# Designing a minibinder for FliJ

The target is the flagellar FliJ protein from Planctomycetota.

Target sequence: MKDHASQTRSVTESLRTAVESRIERLETVLALATRQSEAIRRKHFAGLDRMLTERTAIVESLVGDAAAFEALAREAAGTMDGGLLERLGVAERIASEIEARDAESLELARSEGERSRIELEKITLAGRVGRAYRSGSPESTEPRRDLADLA

Starting binder, 71 residues: KSRILKALRRLVRAVLDNIPDDEEEKEDFVEYVLDEVDELIEEAEESGEDDDEVELLFYIIGIILIHILSN

Predicted structure:
């Protein structure tokens, strides 16, 4: 039977390992969020699917570990040293920075996306008119979409 | 995990992998993608979807489609 002090040290070391693993994964997510913001800013989306897939996998692993991590933190709460508390604070700060990067990405994308939608409407309307005149074919054979419903 | 999010991710991947070279094919491709996007927008509105990633992907698709038509 382990003594109480040995069990407490074992739990604390388990938490330390979990915190460092969590920080490493959060740092990777932050790097991906930063690349996403740059991709939007540059309008260069090569590799976007790979970035989103990798990010999803990491976030799913963080979520999958969350209950065990919280249980360890509760068990160690009375015995954490200042170094471990500092590392927990680092994890929280990285998570906050990820949220800030994502908010920045959404705002950048909203600005460019709203412009793009307006331009797409102009271009696709012109293309539809051009096809009607070029083809000379009756449009009645085409599956109809009721554009009035979109207004 | 949202069904709309999964559909949007698949659409982004399909768009990036299948950009046509021919100018007339680009216009048809963009119209097809916009029809898919419109259906997903309607579904998102009906379900009350408010996920930031869903909104982000809608904007990103628009940006990509303009890039396709501009190049």

Every structure and outcome here is a computer prediction, untested by experiment.

## The face of binder helix 3

The binder's Ile63, in helix 3, rests against the target's Lys43, Phe45, Glu112 and Gly113. What does I63W do to the interaction?

It is predicted to loosen it greatly, and no reliable bound arrangement emerges. Tryptophan's double ring is probably too bulky for this space. The starting sequence remains the working design, meaning the best so far and the basis for each new candidate.

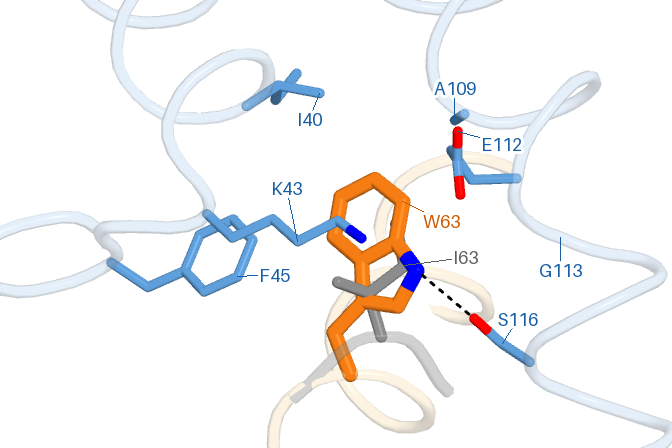
I63W, with the old side chain in gray, the new one in orange and target residues, including Lys43, Phe45, Glu112 and Gly113, in blue. Here and below, any dashes link polar atoms that lie close in one sampled model; some don't hold up in repeat predictions, and the text doesn't count them.

Asp52, earlier in the same helix, touches the target's Leu106. Is D52E a help, a hindrance or neither?

Neither, by the prediction. Glutamate keeps both the negative charge and the Leu106 contact, and its extra length finds no new partner. Asp52 stays.

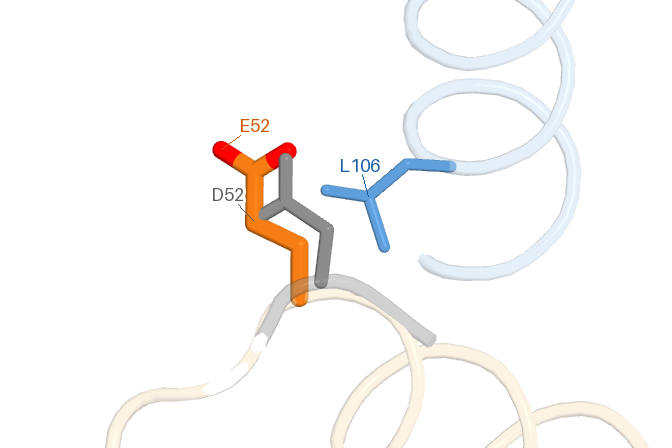
D52E beside the target's Leu106.

Leu56, one turn along, also leans on the target's Leu106. What is the expected effect of L56Y?

It is expected to enhance binding, and this candidate becomes the working design. Tyrosine keeps Leu106 and also reaches the target's Ile40, Ser105 and Ala109, although the binder's Ile60 loses touch with Phe45. The broad ring likely fills room between two target helices that leucine leaves empty.

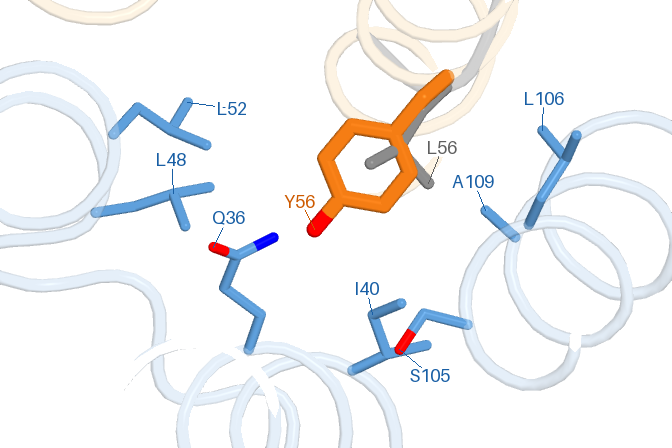
L56Y among the target's Gln36, Ile40, Ser105, Leu106 and Ala109.

With Tyr56 in place, Ile63 still sits against the target's Lys43, Phe45, Glu112 and Gly113. Does I63W make a stronger binder on this background?

No, a much weaker one is predicted, again without a trustworthy bound structure. The same result on both backgrounds suggests a local problem of fit, so Ile63 stays.

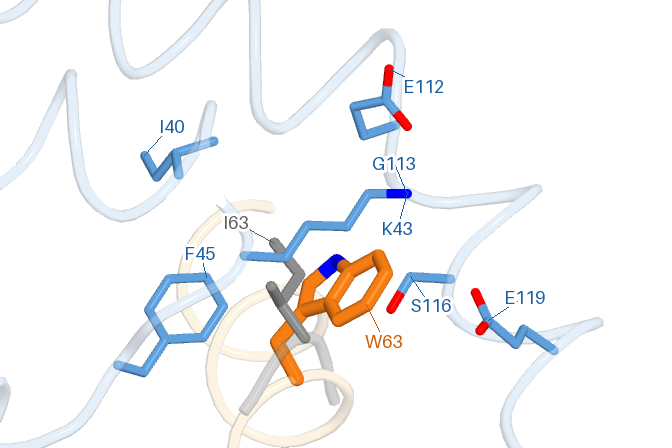
I63W near the target's Lys43, Phe45, Glu112 and Gly113.

Leu69, near the end of helix 3, meets the target's Ile123. How would you describe the impact of L69M?

Negligible, according to the model. Methionine holds the same contact, so either hydrophobic side chain seems to serve at this edge of the interface. Leu69 is retained.

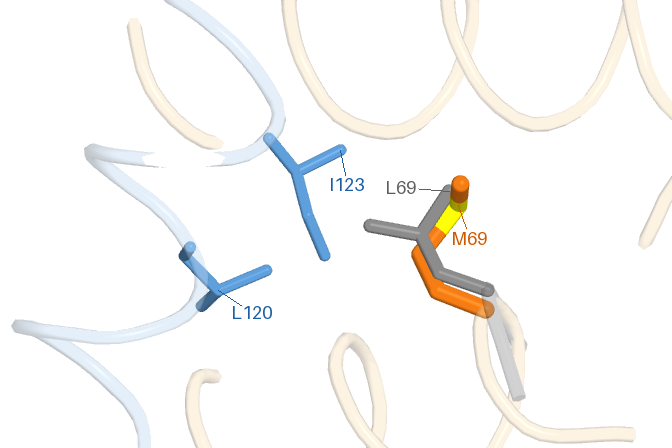
L69M near the target's Leu120 and Ile123.

Back at Ile63, with its contacts to the target's Lys43, Phe45, Glu112 and Gly113, would you keep or drop I63L?

Drop it, because predicted binding suffers. Leucine keeps Phe45 and Glu112 but lets go of Lys43 and Gly113. The binder's His67 also loses Lys43, while its Arg9 settles against Thr56. Leucine matches isoleucine in size but branches farther from the backbone, so this site appears to select for shape as well as volume.

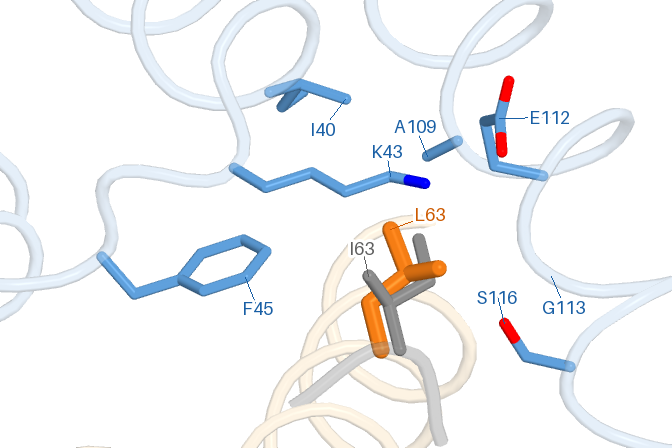
I63L beside the target's Lys43, Phe45, Glu112 and Gly113.

## The flanking helices and helix 3

The binder's Asp35, in helix 2, has no lasting contact with the target. What does D35R do to the interaction?

Nothing notable; the modelled interaction holds. Arginine finds no steady partner either, which probably explains why reversing the charge matters so little. The substitution is not carried forward.

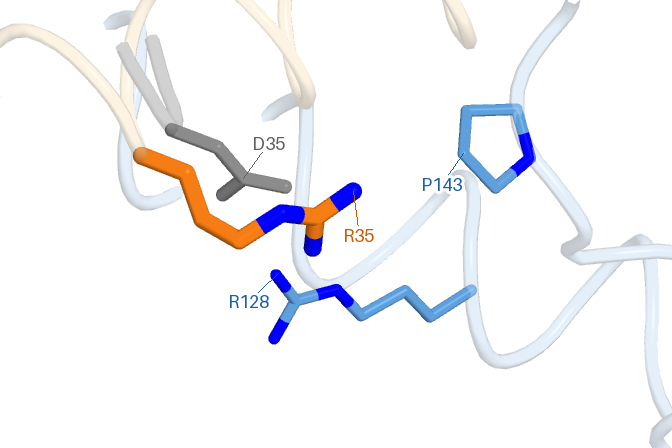
D35R with the target's Arg128 and Pro143.

Val30, also in helix 2, only grazes the target's Leu120. What is your verdict on V30G?

A hindrance in the prediction, so Val30 stays. Glycine gives up that faint contact, which alone hardly explains the result. It also favors helices poorly and removes hydrophobic bulk, so it may weaken the structure that positions the binder's other side chains.

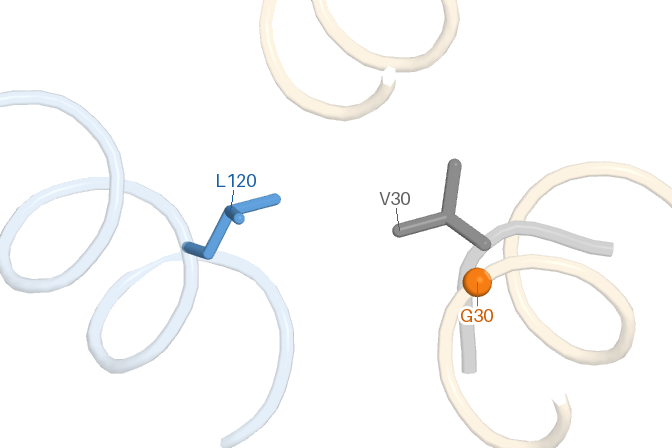
V30G near the target's Leu120.

Arg13, in binder helix 1, lies against the target's Asp49 and forms a salt bridge with it, while also sitting near the positively charged Arg50. What effect should R13I have?

It is expected to diminish binding, and Arg13 is kept. Isoleucine still touches Asp49 but cannot pair with its charge. The binder shifts, its Leu16 leaving Phe45 and its His67 leaving Lys43. These losses apparently outweigh any relief from repulsion by Arg50.

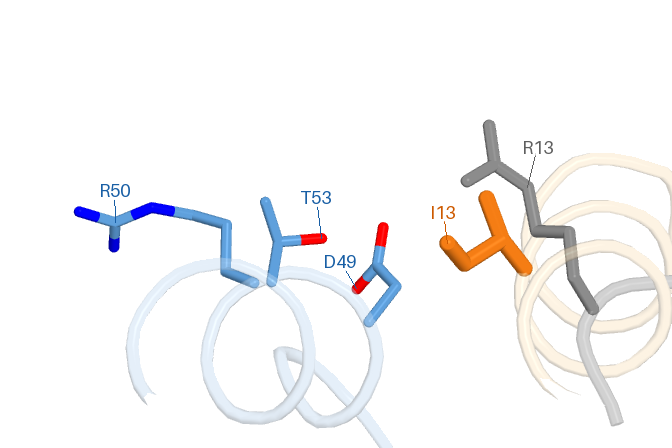
R13I beside the target's Asp49, Arg50 and Thr53.

In helix 3, Tyr56 spans the target's Ile40, Ser105, Leu106 and Ala109. Is the Y56V candidate a stronger binder than the working design?

No, it is predicted to be far weaker, with no dependable placement on the target. Valine is probably too short to bridge the site, and it suits a helix less well. With tyrosine also outperforming leucine, reach seems important here. Tyr56 stays.

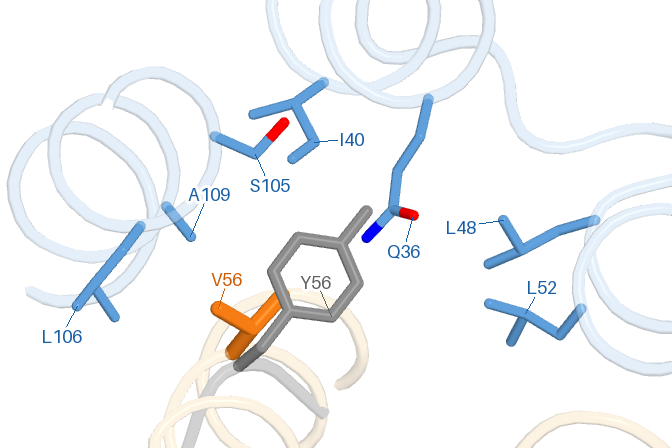
Y56V among the target's Ile40, Ser105, Leu106 and Ala109.

The binder's Tyr32, in helix 2, makes no consistent contact with the target. What impact does Y32D have?

Most likely a negligible one on predicted binding. Aspartate is equally unengaged, and although the binder's Tyr59 picks up the target's Glu114, no clear benefit follows. Position 32 seems to lie outside the interface, and it remains tyrosine.

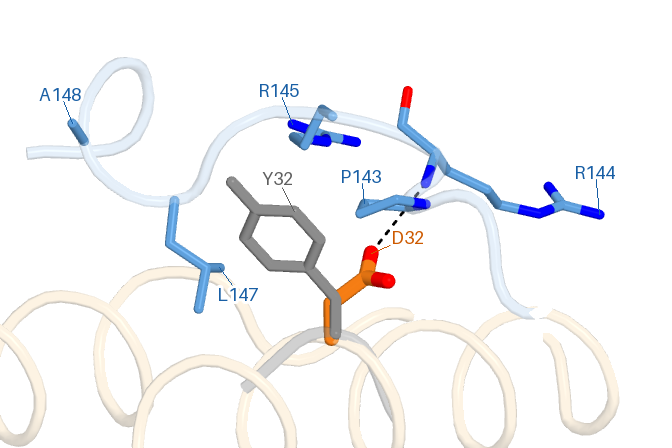
Y32D with the target's Pro143, Arg144, Arg145, Leu147 and Ala148.

Asp28, in the same helix, only brushes the target's Arg131 in the working design. Would you keep or drop D28E?

Either would do, since computed binding hardly moves. The longer glutamate has no steady target contact, suggesting that the light touch on Arg131 contributes little. The working design keeps Asp28.

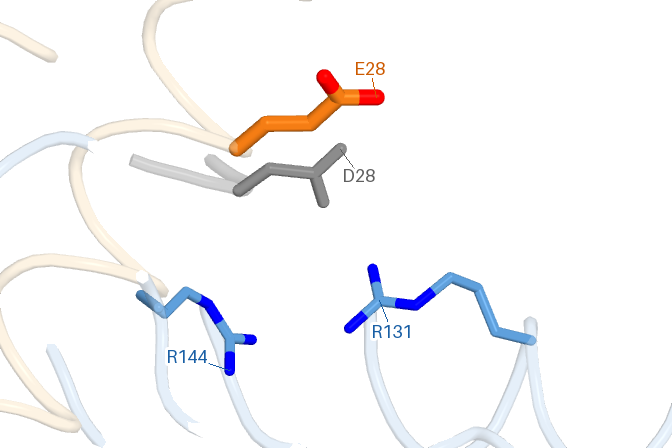
D28E with the target's Arg131 and Arg144.

Val37, farther along helix 2, has no regular partner on the target. What does V37A do to the interaction?

The predicted interaction stays about the same. Alanine makes no stable contact either, so the trimmed bulk seems unimportant to the interface. The binder's Ile60 regains Phe45 without evident benefit, and Val37 is retained.

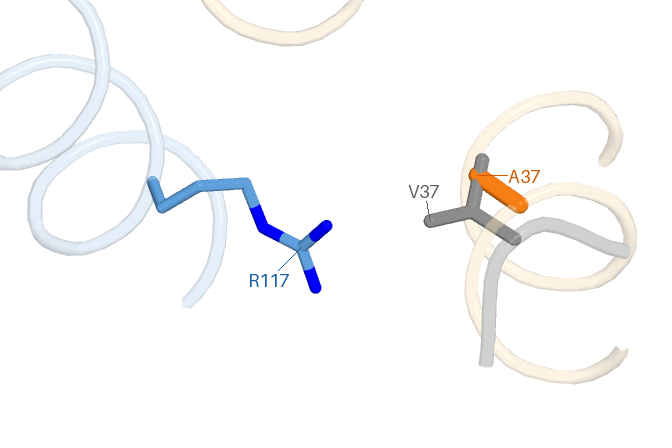
V37A near the target's Arg117.

Tyr59, in helix 3, lies along the target's Ala109, Arg110 and Gly113. Does Y59L help, hinder or do neither?

It hinders modelled binding, so Tyr59 stays. Leucine keeps Ala109 and Arg110 but loses Gly113, and the binder changes position. Glycine has no side chain and leaves a shallow hollow on a helix, which a flat ring probably covers better than leucine can.

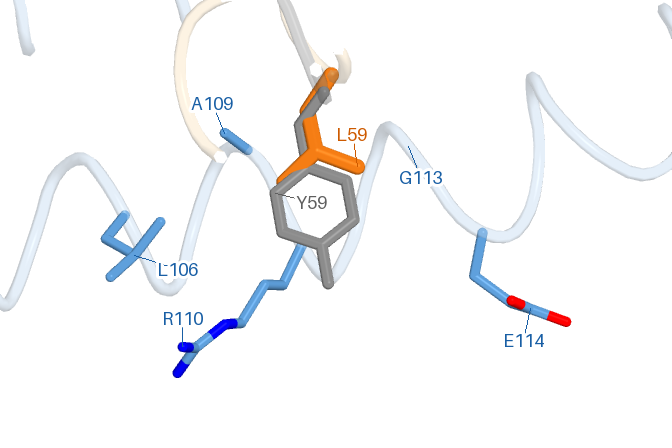
Y59L against the target's Ala109, Arg110 and Gly113.

## Beside target Leu52 and Leu120

Arg9, in binder helix 1, touches the target's Leu52 and hydrogen-bonds to its Thr56. What do you expect from R9I?

Binding is expected to improve, and this becomes the working design. Isoleucine gives up the hydrogen bond but keeps Leu52. The binder's Lys6 gains a salt bridge to Glu60, its Val12 meets Asp49, and its Leu57 reaches Leu52. A compact hydrophobic side chain may suit Leu52 better and let the neighbors settle closer.

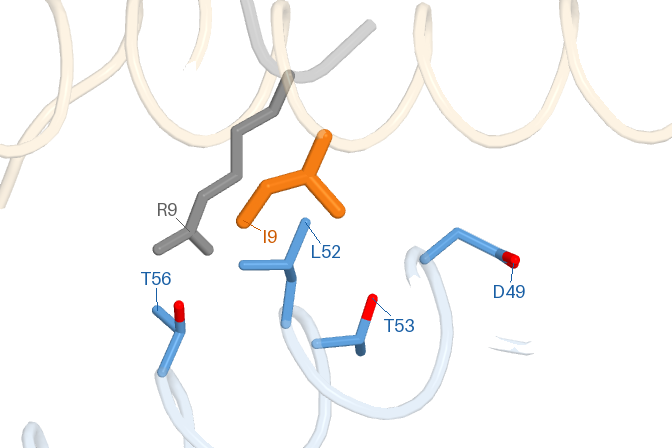
R9I near the target's Asp49, Leu52, Thr53 and Thr56.

Gly62, in helix 3, makes only glancing contact with the target's Ser116 and Leu120. Is the G62Y candidate a stronger binder?

Yes, it is predicted to be stronger, and it is carried forward. Tyrosine lies against the target's Arg117 and Leu120. The binder's Glu31 gains contact with Thr124 and its Glu55 with Arg110, though Arg13 loses its salt bridge to Asp49. The ring likely fills an open space, and replacing glycine may also steady the helix.

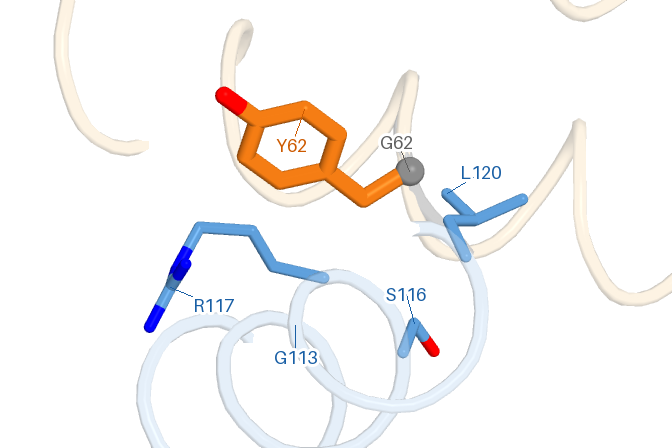
G62Y among the target's Gly113, Ser116, Arg117 and Leu120.

## What FliJ wants from a binder

The best design carries R9I/L56Y/G62Y. Its modelled interface is confident, and its predicted binding is far better than that of the starting sequence.

Final sequence: KSRILKALIRLVRAVLDNIPDDEEEKEDFVEYVLDEVDELIEEAEESGEDDDEVEYLFYIIYIILIHILSN

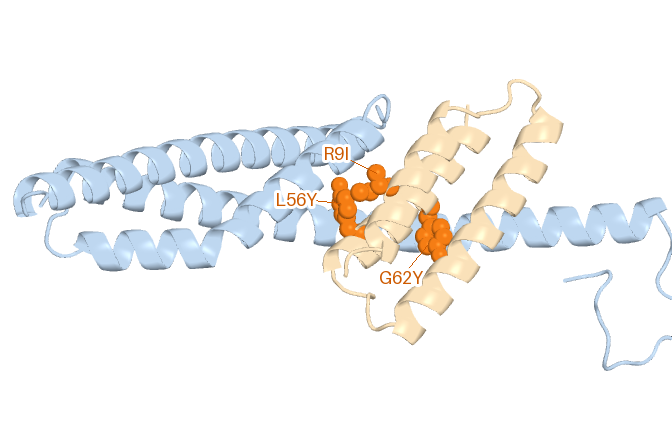
The final complex, with the target in pale blue, the binder in pale orange and the side chains that differ from the start as orange spheres.

The predictions favor an interface built on binder helix 3, with aromatic rings at positions 56, 59 and 62. Tyr56 reaches between the target's Ile40 and Leu106, and in the final model it also hydrogen-bonds to Gln36. Tyr59 covers Ala109, Arg110 and Gly113, while Tyr62 meets Arg117 and Leu120. Position 63, beside the target's Lys43 and Phase45 loop residues, does best with isoleucine among the side chains tried.

In helix 1, the predictions favor hydrophobic isoleucine at position 9, against the target's Leu52, but arginine at position 13, beside Asp49. Since the final design lacks that salt bridge, arginine's length or polarity may matter as much as the charge pairing. Binder positions 28, 32, 35, 37, 52 and 69 tolerate the substitutions tried but offer no clear gain.

The changes to avoid, on these predictions, are smaller aliphatic side chains at positions 56 and 59, tryptophan or leucine at 63, isoleucine at 13, and glycine at 30.